Interviewer: The target is the Escherichia coli protein listed as Norphogenetic protein, with this sequence: MLLSLPDVKEREVRDGVLCFRRVAERGTEPKNTNSPEWRAWRWSAHFGLCEDENEIASGNSAYGALNLVFHIGFKHVALVGVDATQEPRVHSGGTPKNLSHLPLLFQSAREQIDVVSCGKMGGIPQMTLKEWLKNT

The starting binder is: QFDFAIRVRIFTDDGESEVADAKLIRNENGELYAVIKEADDDEESADEFFEEIRKLLRELRRER

Modelled complex:
Amino acid sequence: MLLSLPDVKEREVRDGVLCFRRVAERGTEPKNTNSPEWRAWRWSAHFGLCEDENEIASGNSAYGALNLVFHIGFKHVALVGVDATQEPRVHSGGTPKNLSHLPLLFQSAREQIDVVSCGKMGGIPQMTLKEWLKNT
Amino acid sequence: QFDFAIRVRIFTDDGESEVADAKLIRNENGELYAVIKEADDDEESADEFFEEIRKLLRELRRER
């Protein structure tokens, strides 16, 4: 359904595909390179969901999906399997995944949409999916 | 009650993609709820996610 091509200059609709402009953060590099804020800057995250219906905030695929459902008019969202864990680089032979910036992104959206975590992520309300579904 | 499943694919500048799956639910009062899962392109994982949500909703219906 949703596609966001890098630097798409114009909106277009293709056979069941919607295209959005991806909005990236262009602020000043944070001083502390070990901080979640630096990682958000490093991956060009945009804090807060885009209000313009033609735009999607950059920073993470689940965050972009949150922005999409926000455009559709959803007010209540649960995140499943969206984890903000930091994998050690020194002890792992695999690709490092440091997602410590995710709490900052989803926290920035809390004034716009009721988003909660059903995964390993702090900074927003946390509960099990079953508990959340009881309230729908 | 109506539900609907979508897959969201976001492309980066180098042509790689990131994927999320979402279950979109409209309850009988017209309220809109979404469950978003970050996906790994595995169709079996997406099917398991959607089936788990379906099972939970059935269980909650019985408990009421």

Designer: Every structure and binding outcome here is a computational prediction, with nothing measured.

Interviewer: The first round is R9L/N27Y/K37F. The binder's Arg9 grazes target Leu2 and Leu3, its Asn27 grazes target Thr136, and its Lys37 grazes target Val80. Do these replacements leave binding unchanged?

Designer: No, predicted binding drops sharply, so the start remains the running best. The variant cannot be placed reliably on the target. Such faint original contacts don't explain a loss this large.

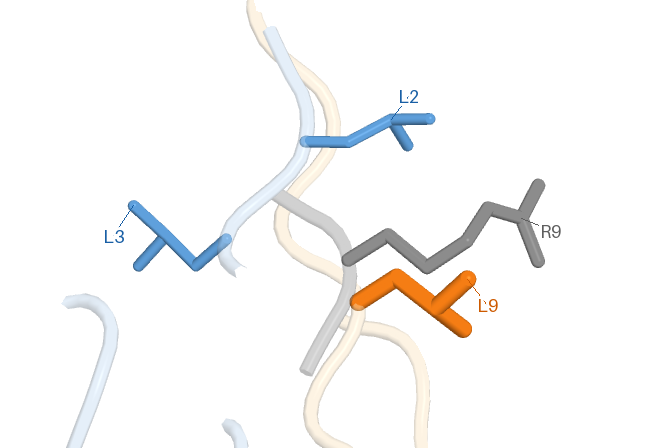
R9L near target Leu2 and Leu3, with the old side chain gray, the new one orange and target residues blue. In every panel, a dashed line is a polar contact in that particular model; only those that persist from model to model count as bonds in the text.

Interviewer: Binder Ile10 rests on target Ser61 and Gly64, binder Phe11 rests on target Leu3, and binder Glu51 has no steady contact. Is I10F/F11P/E51D worth making?

Designer: Probably not; binding is predicted to fall. The new Phe10 adds target Arg22 and Ile56, and the backbone of binder Pro11 hydrogen-bonds to that arginine. Elsewhere, binder Leu56 loses target Lys130. The contacts point to no single culprit.

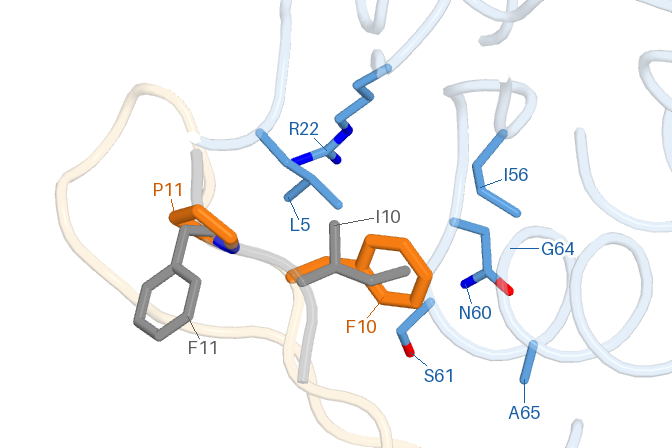
I10F and F11P with target Arg22, Ile56, Ser61 and Gly64.

Interviewer: Binder Phe2 makes no lasting contact, while binder Val8 sits against target Leu2 and Ala65. Is F2K/V8I bad news for binding?

Designer: No, the prediction is good news, and this becomes the running best. In the binder, Lys2 stays free, Ile8 meets target Ala65 and Leu68, and Tyr33 gains packing and a hydrogen bond with target Asn135. Isoleucine's extra carbon may fit the nonpolar patch on the target helix better, though either replacement could be responsible.

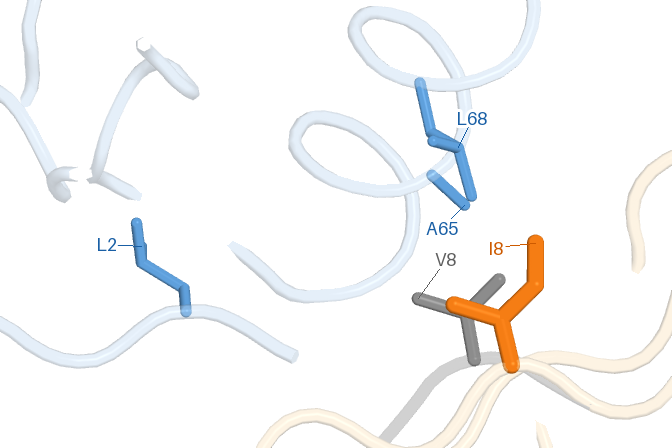
V8I with target Leu2, Ala65 and Leu68.

Interviewer: Binder Lys37 brushes target Val80, and binder Glu38 hydrogen-bonds to target Ser61. What happens to binding with K37E/E38L?

Designer: It is predicted to go down a long way. The new Glu37 lies against target Val80, and the new Leu38 against target Ser61, Ala62 and Val82. Losing a hydrogen bond and pressing a charge onto a nonpolar residue may outweigh the added packing.

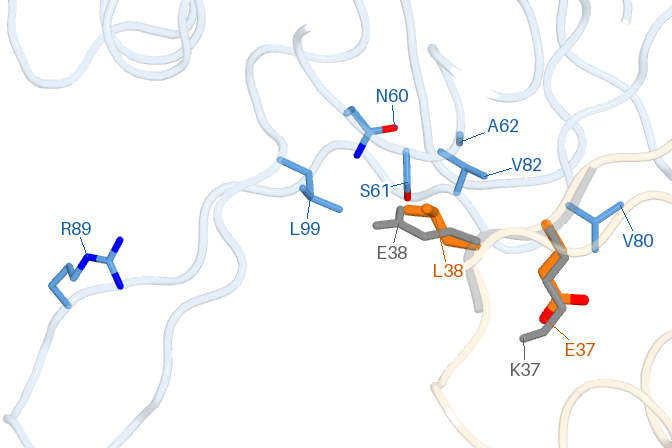
K37E and E38L with target Ser61, Ala62, Val80 and Val82.

Interviewer: Val35, on the binder's third strand, nestles among target Val80, Leu129 and Trp132, while binder Phe11 skims target Leu2 and Leu3. Does F11R/V35T bind more tightly than the running best?

Designer: No, far less tightly in the prediction. Binder Thr35 loses target Leu129, and binder Arg11 only skims target Leu3 and Leu5. Threonine resembles valine in shape, but its hydroxyl probably suits this greasy pocket poorly. The arginine may also contribute.

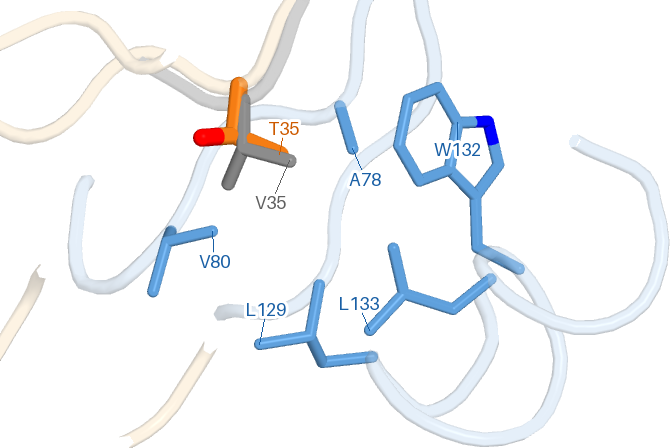
V35T with target Val80, Leu129 and Trp132.

Interviewer: Binder Val35 occupies that pocket, and Phe49 on the binder's helix also touches target Val80. Does V35A/F49E leave binding unchanged?

Designer: No, computed binding goes down. Binder Ala35 keeps only target Trp132, and binder Glu49 has no steady partner. Binder Ile53 gains target Leu129 and Leu133, but binder Leu56 and Glu59 lose target Lys130. Uncovering target Val80 is a plausible cost of both replacements.

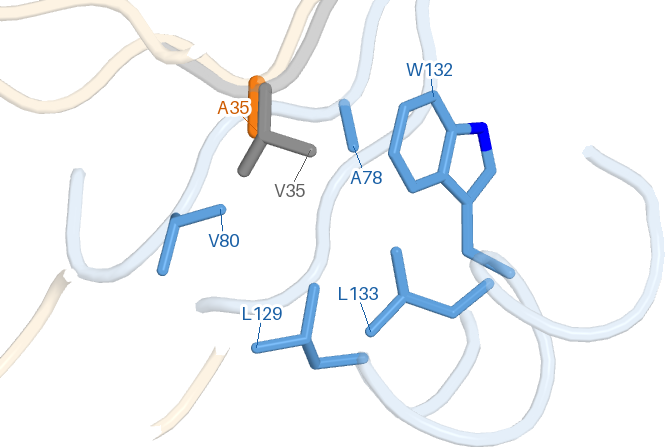
V35A with target Val80, Leu129, Trp132 and Leu133.

Interviewer: Binder Ala34 touches target Phe74 and pairs its backbone with target His76 and Ala78. Binder Phe11 grazes target Leu2 and Leu3, and binder Glu18 rests on target Ser61. Is F11M/E18N/A34V worthwhile?

Designer: Probably not; a steep fall in binding is predicted. Binder Val34 keeps the pairing and adds target Val69 and Val77, while binder Met11 and Asn18 disengage and binder Tyr33 loses target Asn135. Valine may crowd the paired strands, though its effect isn't isolated.

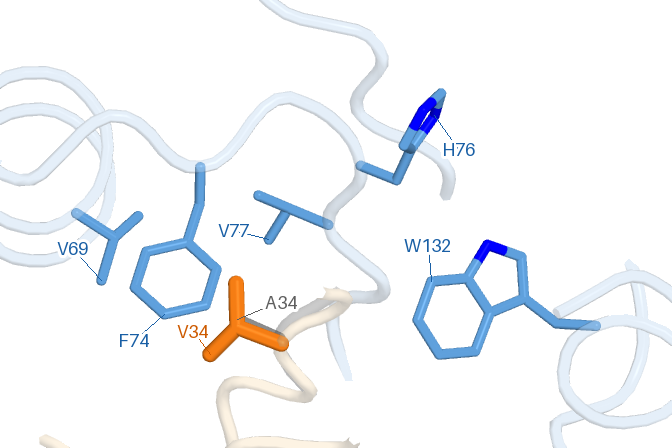
A34V with target Val69, Phe74, His76 and Val77.

Interviewer: Binder Tyr33 lies against target His76, Trp132, Asn135 and Thr136, hydrogen-bonding to the asparagine's backbone. Binder Arg9 brushes target Met1, and binder Glu63 forms a salt bridge with target Lys130. Is R9E/Y33S/E63V bad news?

Designer: Yes, very bad news for predicted binding. Binder Ser33 retains only target Trp132, and the helix loses its salt bridges to target Lys130. Binder Glu9 gains backbone pairing with target Leu3, which apparently cannot make up for the missing ring and charge pairs.

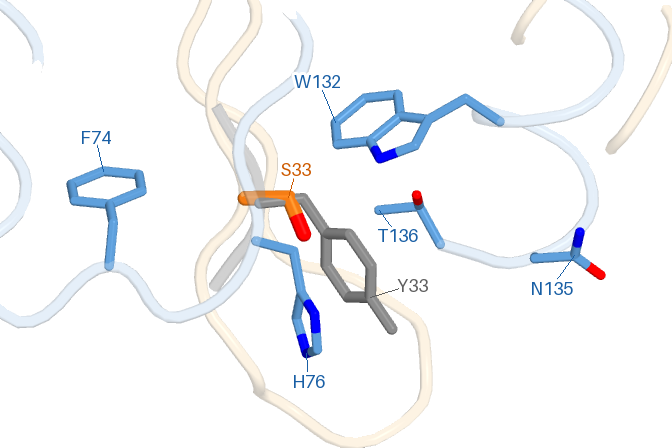
Y33S with target His76, Trp132, Asn135 and Thr136.

Interviewer: What happens with E18T/Y33S/L56M? Besides that tyrosine, it replaces binder Glu18, against target Ser61, and binder Leu56, against target Leu129, Lys130 and Leu133.

Designer: Binding is expected to go down. Binder Thr18 keeps target Ser61, but binder Ser33 again holds only target Trp132, and binder Met56 and Glu63 lack contact with target Lys130. Both serine variants suggest that the ring matters, although both also disturb that lysine's contacts.

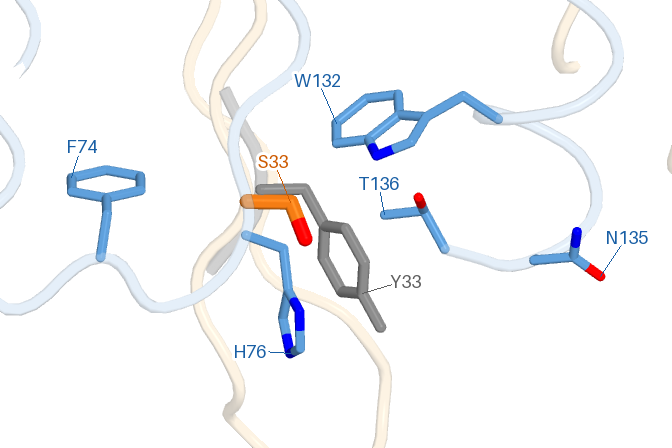
Y33S with target Phe74, His76, Trp132 and Asn135.

Interviewer: In the running best, binder Ile10 only just reaches target Ser61. Does I10F alone bind more tightly?

Designer: No, about as tightly, by prediction, so it isn't kept. The ring spreads over target Ser61, Gly64 and Ala65. These small residues may offer too shallow a surface to reward the extra bulk.

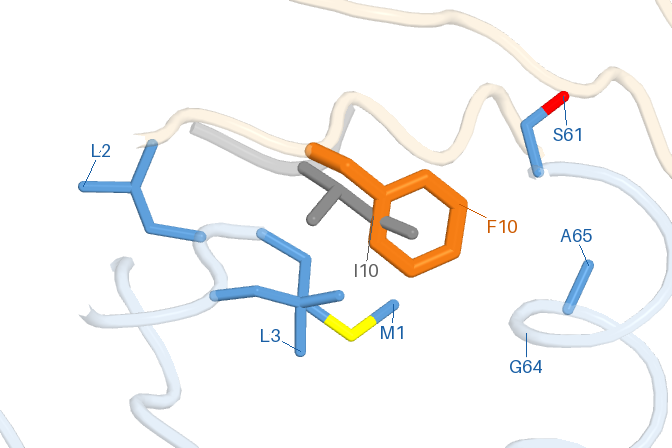
I10F with target Ser61, Gly64 and Ala65.

Interviewer: Binder Phe11 skims target Leu2 and Leu3, binder Asn27 rests on target Thr136, and binder Leu57 on target Leu133. Does F11Y/N27V/L57I leave binding unchanged?

Designer: No, modelled binding falls a great deal. In the binder, Tyr11 remains peripheral, Val27 loses its contact, and Ile57 keeps target Leu133. The salt bridges to target Lys130 disappear, perhaps because the helix sits differently, but the blame can't be assigned to one replacement.

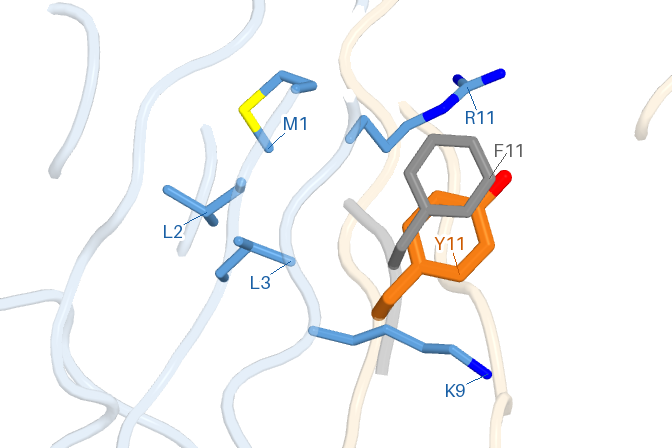
F11Y with target Met1, Leu2 and Leu3.

Interviewer: Binder Tyr33 spans target His76, Trp132, Asn135 and Thr136, and binder Val35 meets target Val80, Leu129 and Trp132. Is Y33F/V35K worth it?

Designer: Probably not; binding is predicted to fall severely, and no dependable bound arrangement emerges. Burying lysine's charge in the nonpolar pocket is a likely cause, though phenylalanine also lacks tyrosine's hydrogen-bonding hydroxyl.

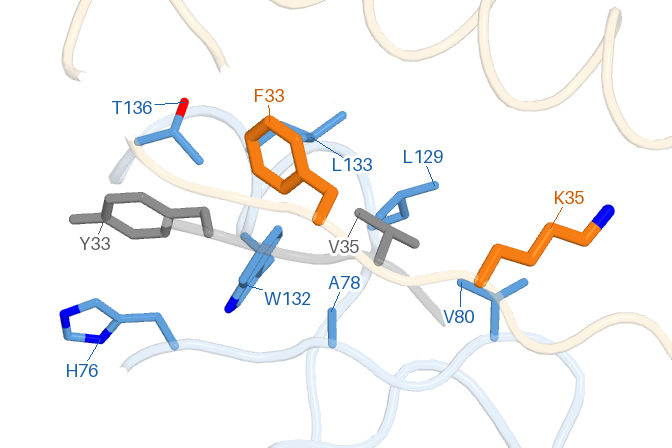
Y33F and V35K laid onto the earlier design's pose, with target His76, Val80, Leu129 and Trp132.

Interviewer: Binder Ile36 contacts target Ala65, Leu66 and Val77 and pairs its backbone with target Ala78 and Val80. Binder Phe11 still grazes target Leu2 and Leu3. Is F11M/I36Q bad news?

Designer: Yes, predicted binding weakens. Binder Gln36 keeps the pairing and hydrogen-bonds to the backbone of target Ala62, but trades target Leu66 and Val77 for Leu79. Binder Met11 has no steady contact. An amide probably suits these nonpolar surroundings less well than isoleucine.

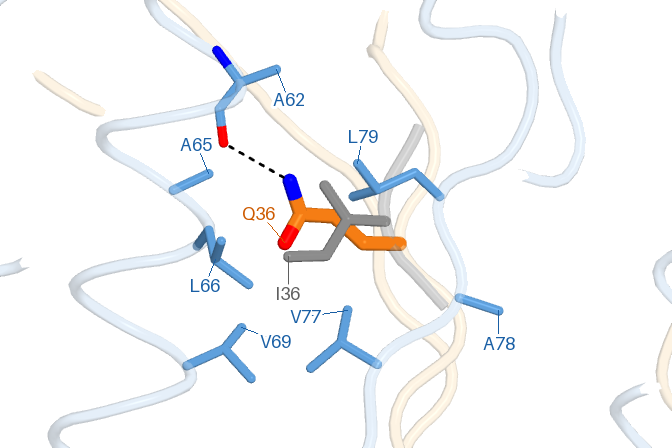
I36Q with target Ala62, Ala65, Leu66, Val77 and Leu79.

Interviewer: Phe4, on the binder's first strand, has no consistent target contact. What happens to binding with F4R?

Designer: It is predicted to go up, and this becomes the running best. Arg4 has no steady partner either, but the binder shifts: its Ile10 and the backbone of its Phe11 engage target Phe20, its Thr12 meets target Arg22, and its Ile8 leaves target Ala65. Arginine may suit an exposed site better, but any benefit appears indirect.

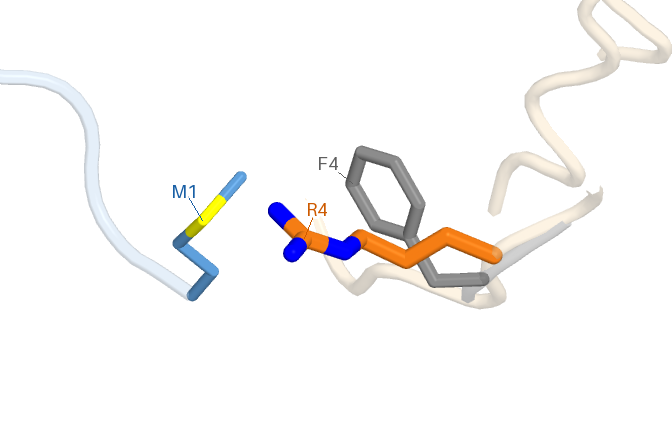
F4R with target Met1.

Interviewer: Binder Ile10 now lies on target Phe20 and Leu68, binder Lys37 brushes target Val80, and binder Arg61 has no steady contact. Does I10F/K37R/R61E bind more tightly than the running best?

Designer: Yes, tighter binding is predicted, and all three are carried forward. Binder Phe10 covers target Ser61, Gly64 and Ala65, and binder Arg37 grazes target Val80 and Val82. Backbone pairing with target Phe20 goes, while binder Ile8, Val19 and Ile36 regain target Ala65, Ser61 and Ala62, respectively. The sheet may sit better on that helix. Since I10F alone was neutral earlier, the gain may depend on its companions or on F4R.

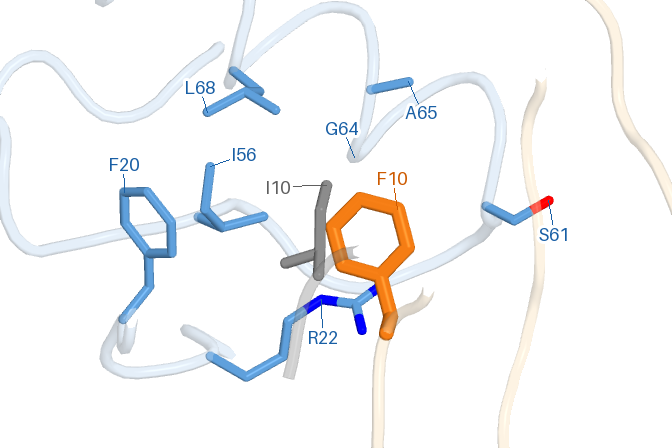
I10F with target Phe20, Ser61, Gly64, Ala65 and Leu68.

Interviewer: Binder Asn27 rests against the target's terminal Thr136. Does N27H leave binding unchanged?

Designer: No, computed binding goes down. The histidine adds a hydrogen bond to that threonine's backbone, but binder Tyr33 and Val19 lose theirs to target Asn135 and Ser61, respectively. The local gain may come at the expense of the wider fit.

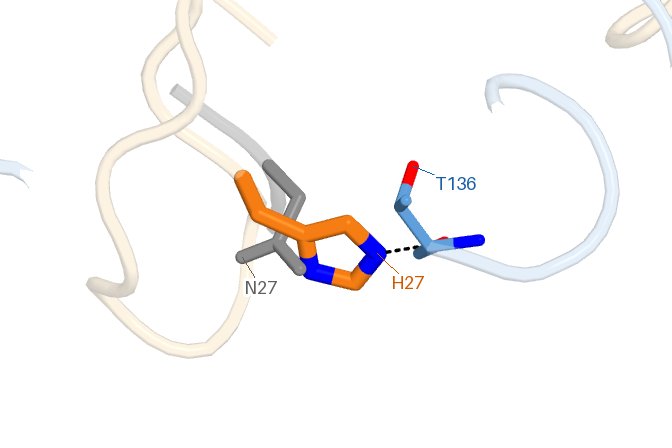
N27H with target Thr136.

Interviewer: Binder Ala34 still touches target Phe74 and pairs with target His76 and Ala78. Is A34L worth making?

Designer: Probably not; a large loss of binding is predicted. Leucine keeps those contacts and adds target Val69, but the binder shifts, losing hydrogen bonds to target Ser61 and Asn135. Together with the valine variant, this single replacement suggests there is room for only a small side chain.

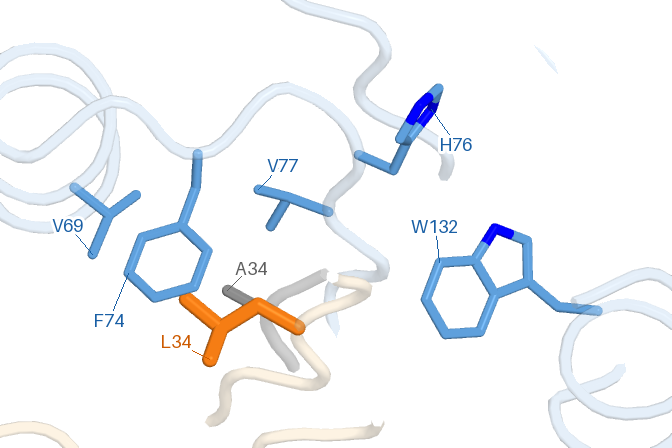
A34L with target Val69, Phe74 and His76.

Interviewer: Binder Phe11, Asp14 in a loop and Ser45 in the helix currently lack steady target contacts. Is F11P/D14N/S45E bad news?

Designer: No, neither good nor bad in the prediction, and the running best stays. Binder Pro11 settles against target Leu2 and Leu3, while the other two remain free. Contact with that end of the target seems to count for little here.

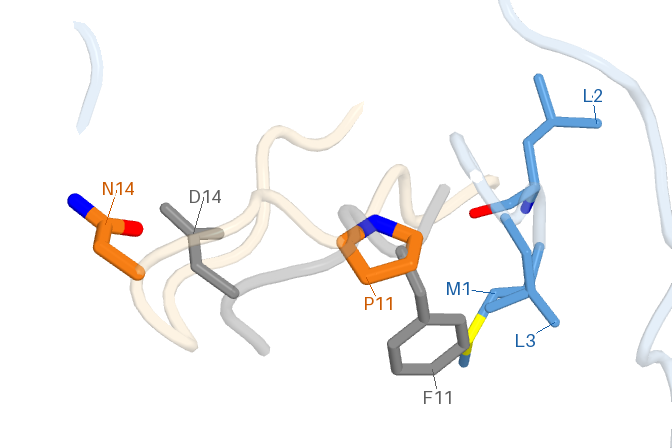
F11P and D14N with target Met1, Leu2 and Leu3.

Interviewer: Thr12 and Glu16, on the binder's first and second strands, also lack steady contacts. What happens with T12K/E16R?

Designer: Binding is expected to stay about where it is, so neither is kept. The new positive charges find no target partner, which probably explains why they matter so little.

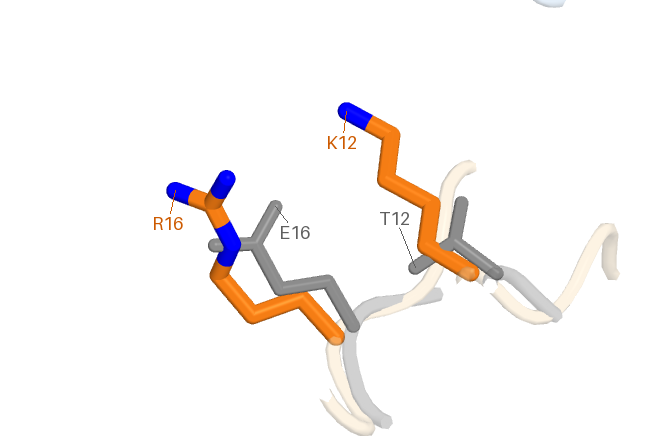
T12K and E16R, with no target residue close enough to be drawn.

Interviewer: Which design is best overall?

Designer: The one carrying F2K/F4R/V8I/I10F/K37R/R61E, with a confidently modelled interface and far better predicted binding than the start: QKDRAIRIRFFTDDGESEVADAKLIRNENGELYAVIREADDDEESADEFFEEIRKLLRELERER

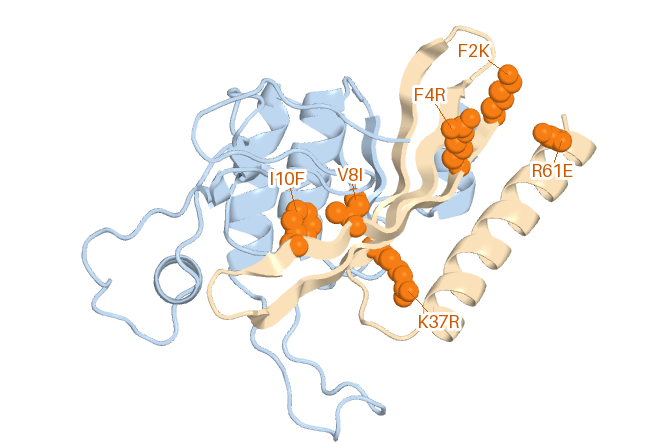
The final complex, with the target pale blue, the binder pale orange and side chains that differ from the start as orange spheres.

Interviewer: What does this target want from a binder?

Designer: The predictions favor a strand that pairs with the backbone of target His76, Ala78 and Val80 through binder positions 34 and 36. Along it, they favor tyrosine at 33 reaching target Trp132 and Asn135, a small alanine at 34, nonpolar valine at 35 among target Val80, Leu129 and Trp132, and nonpolar isoleucine at 36 against target Ala65 and Leu66.

On one flank, binder Ile8 and Phe10 cover the target helix around Ala65. On the other, binder Phe49 covers target Val80, binder Leu56, Leu57 and Leu60 gather around target Leu133, and binder Glu59 and Glu63 pair with target Lys130. The favored design also has charged residues instead of phenylalanines at binder positions 2 and 4, off the interface.

The predictions argue against bulk at binder position 34 and histidine at 27. From combined replacements, and so less certainly, they also disfavor polar side chains at 35 or 36, serine at 33, and losing the salt bridges. Added contacts alone are a poor guide to predicted binding, especially when they displace existing ones.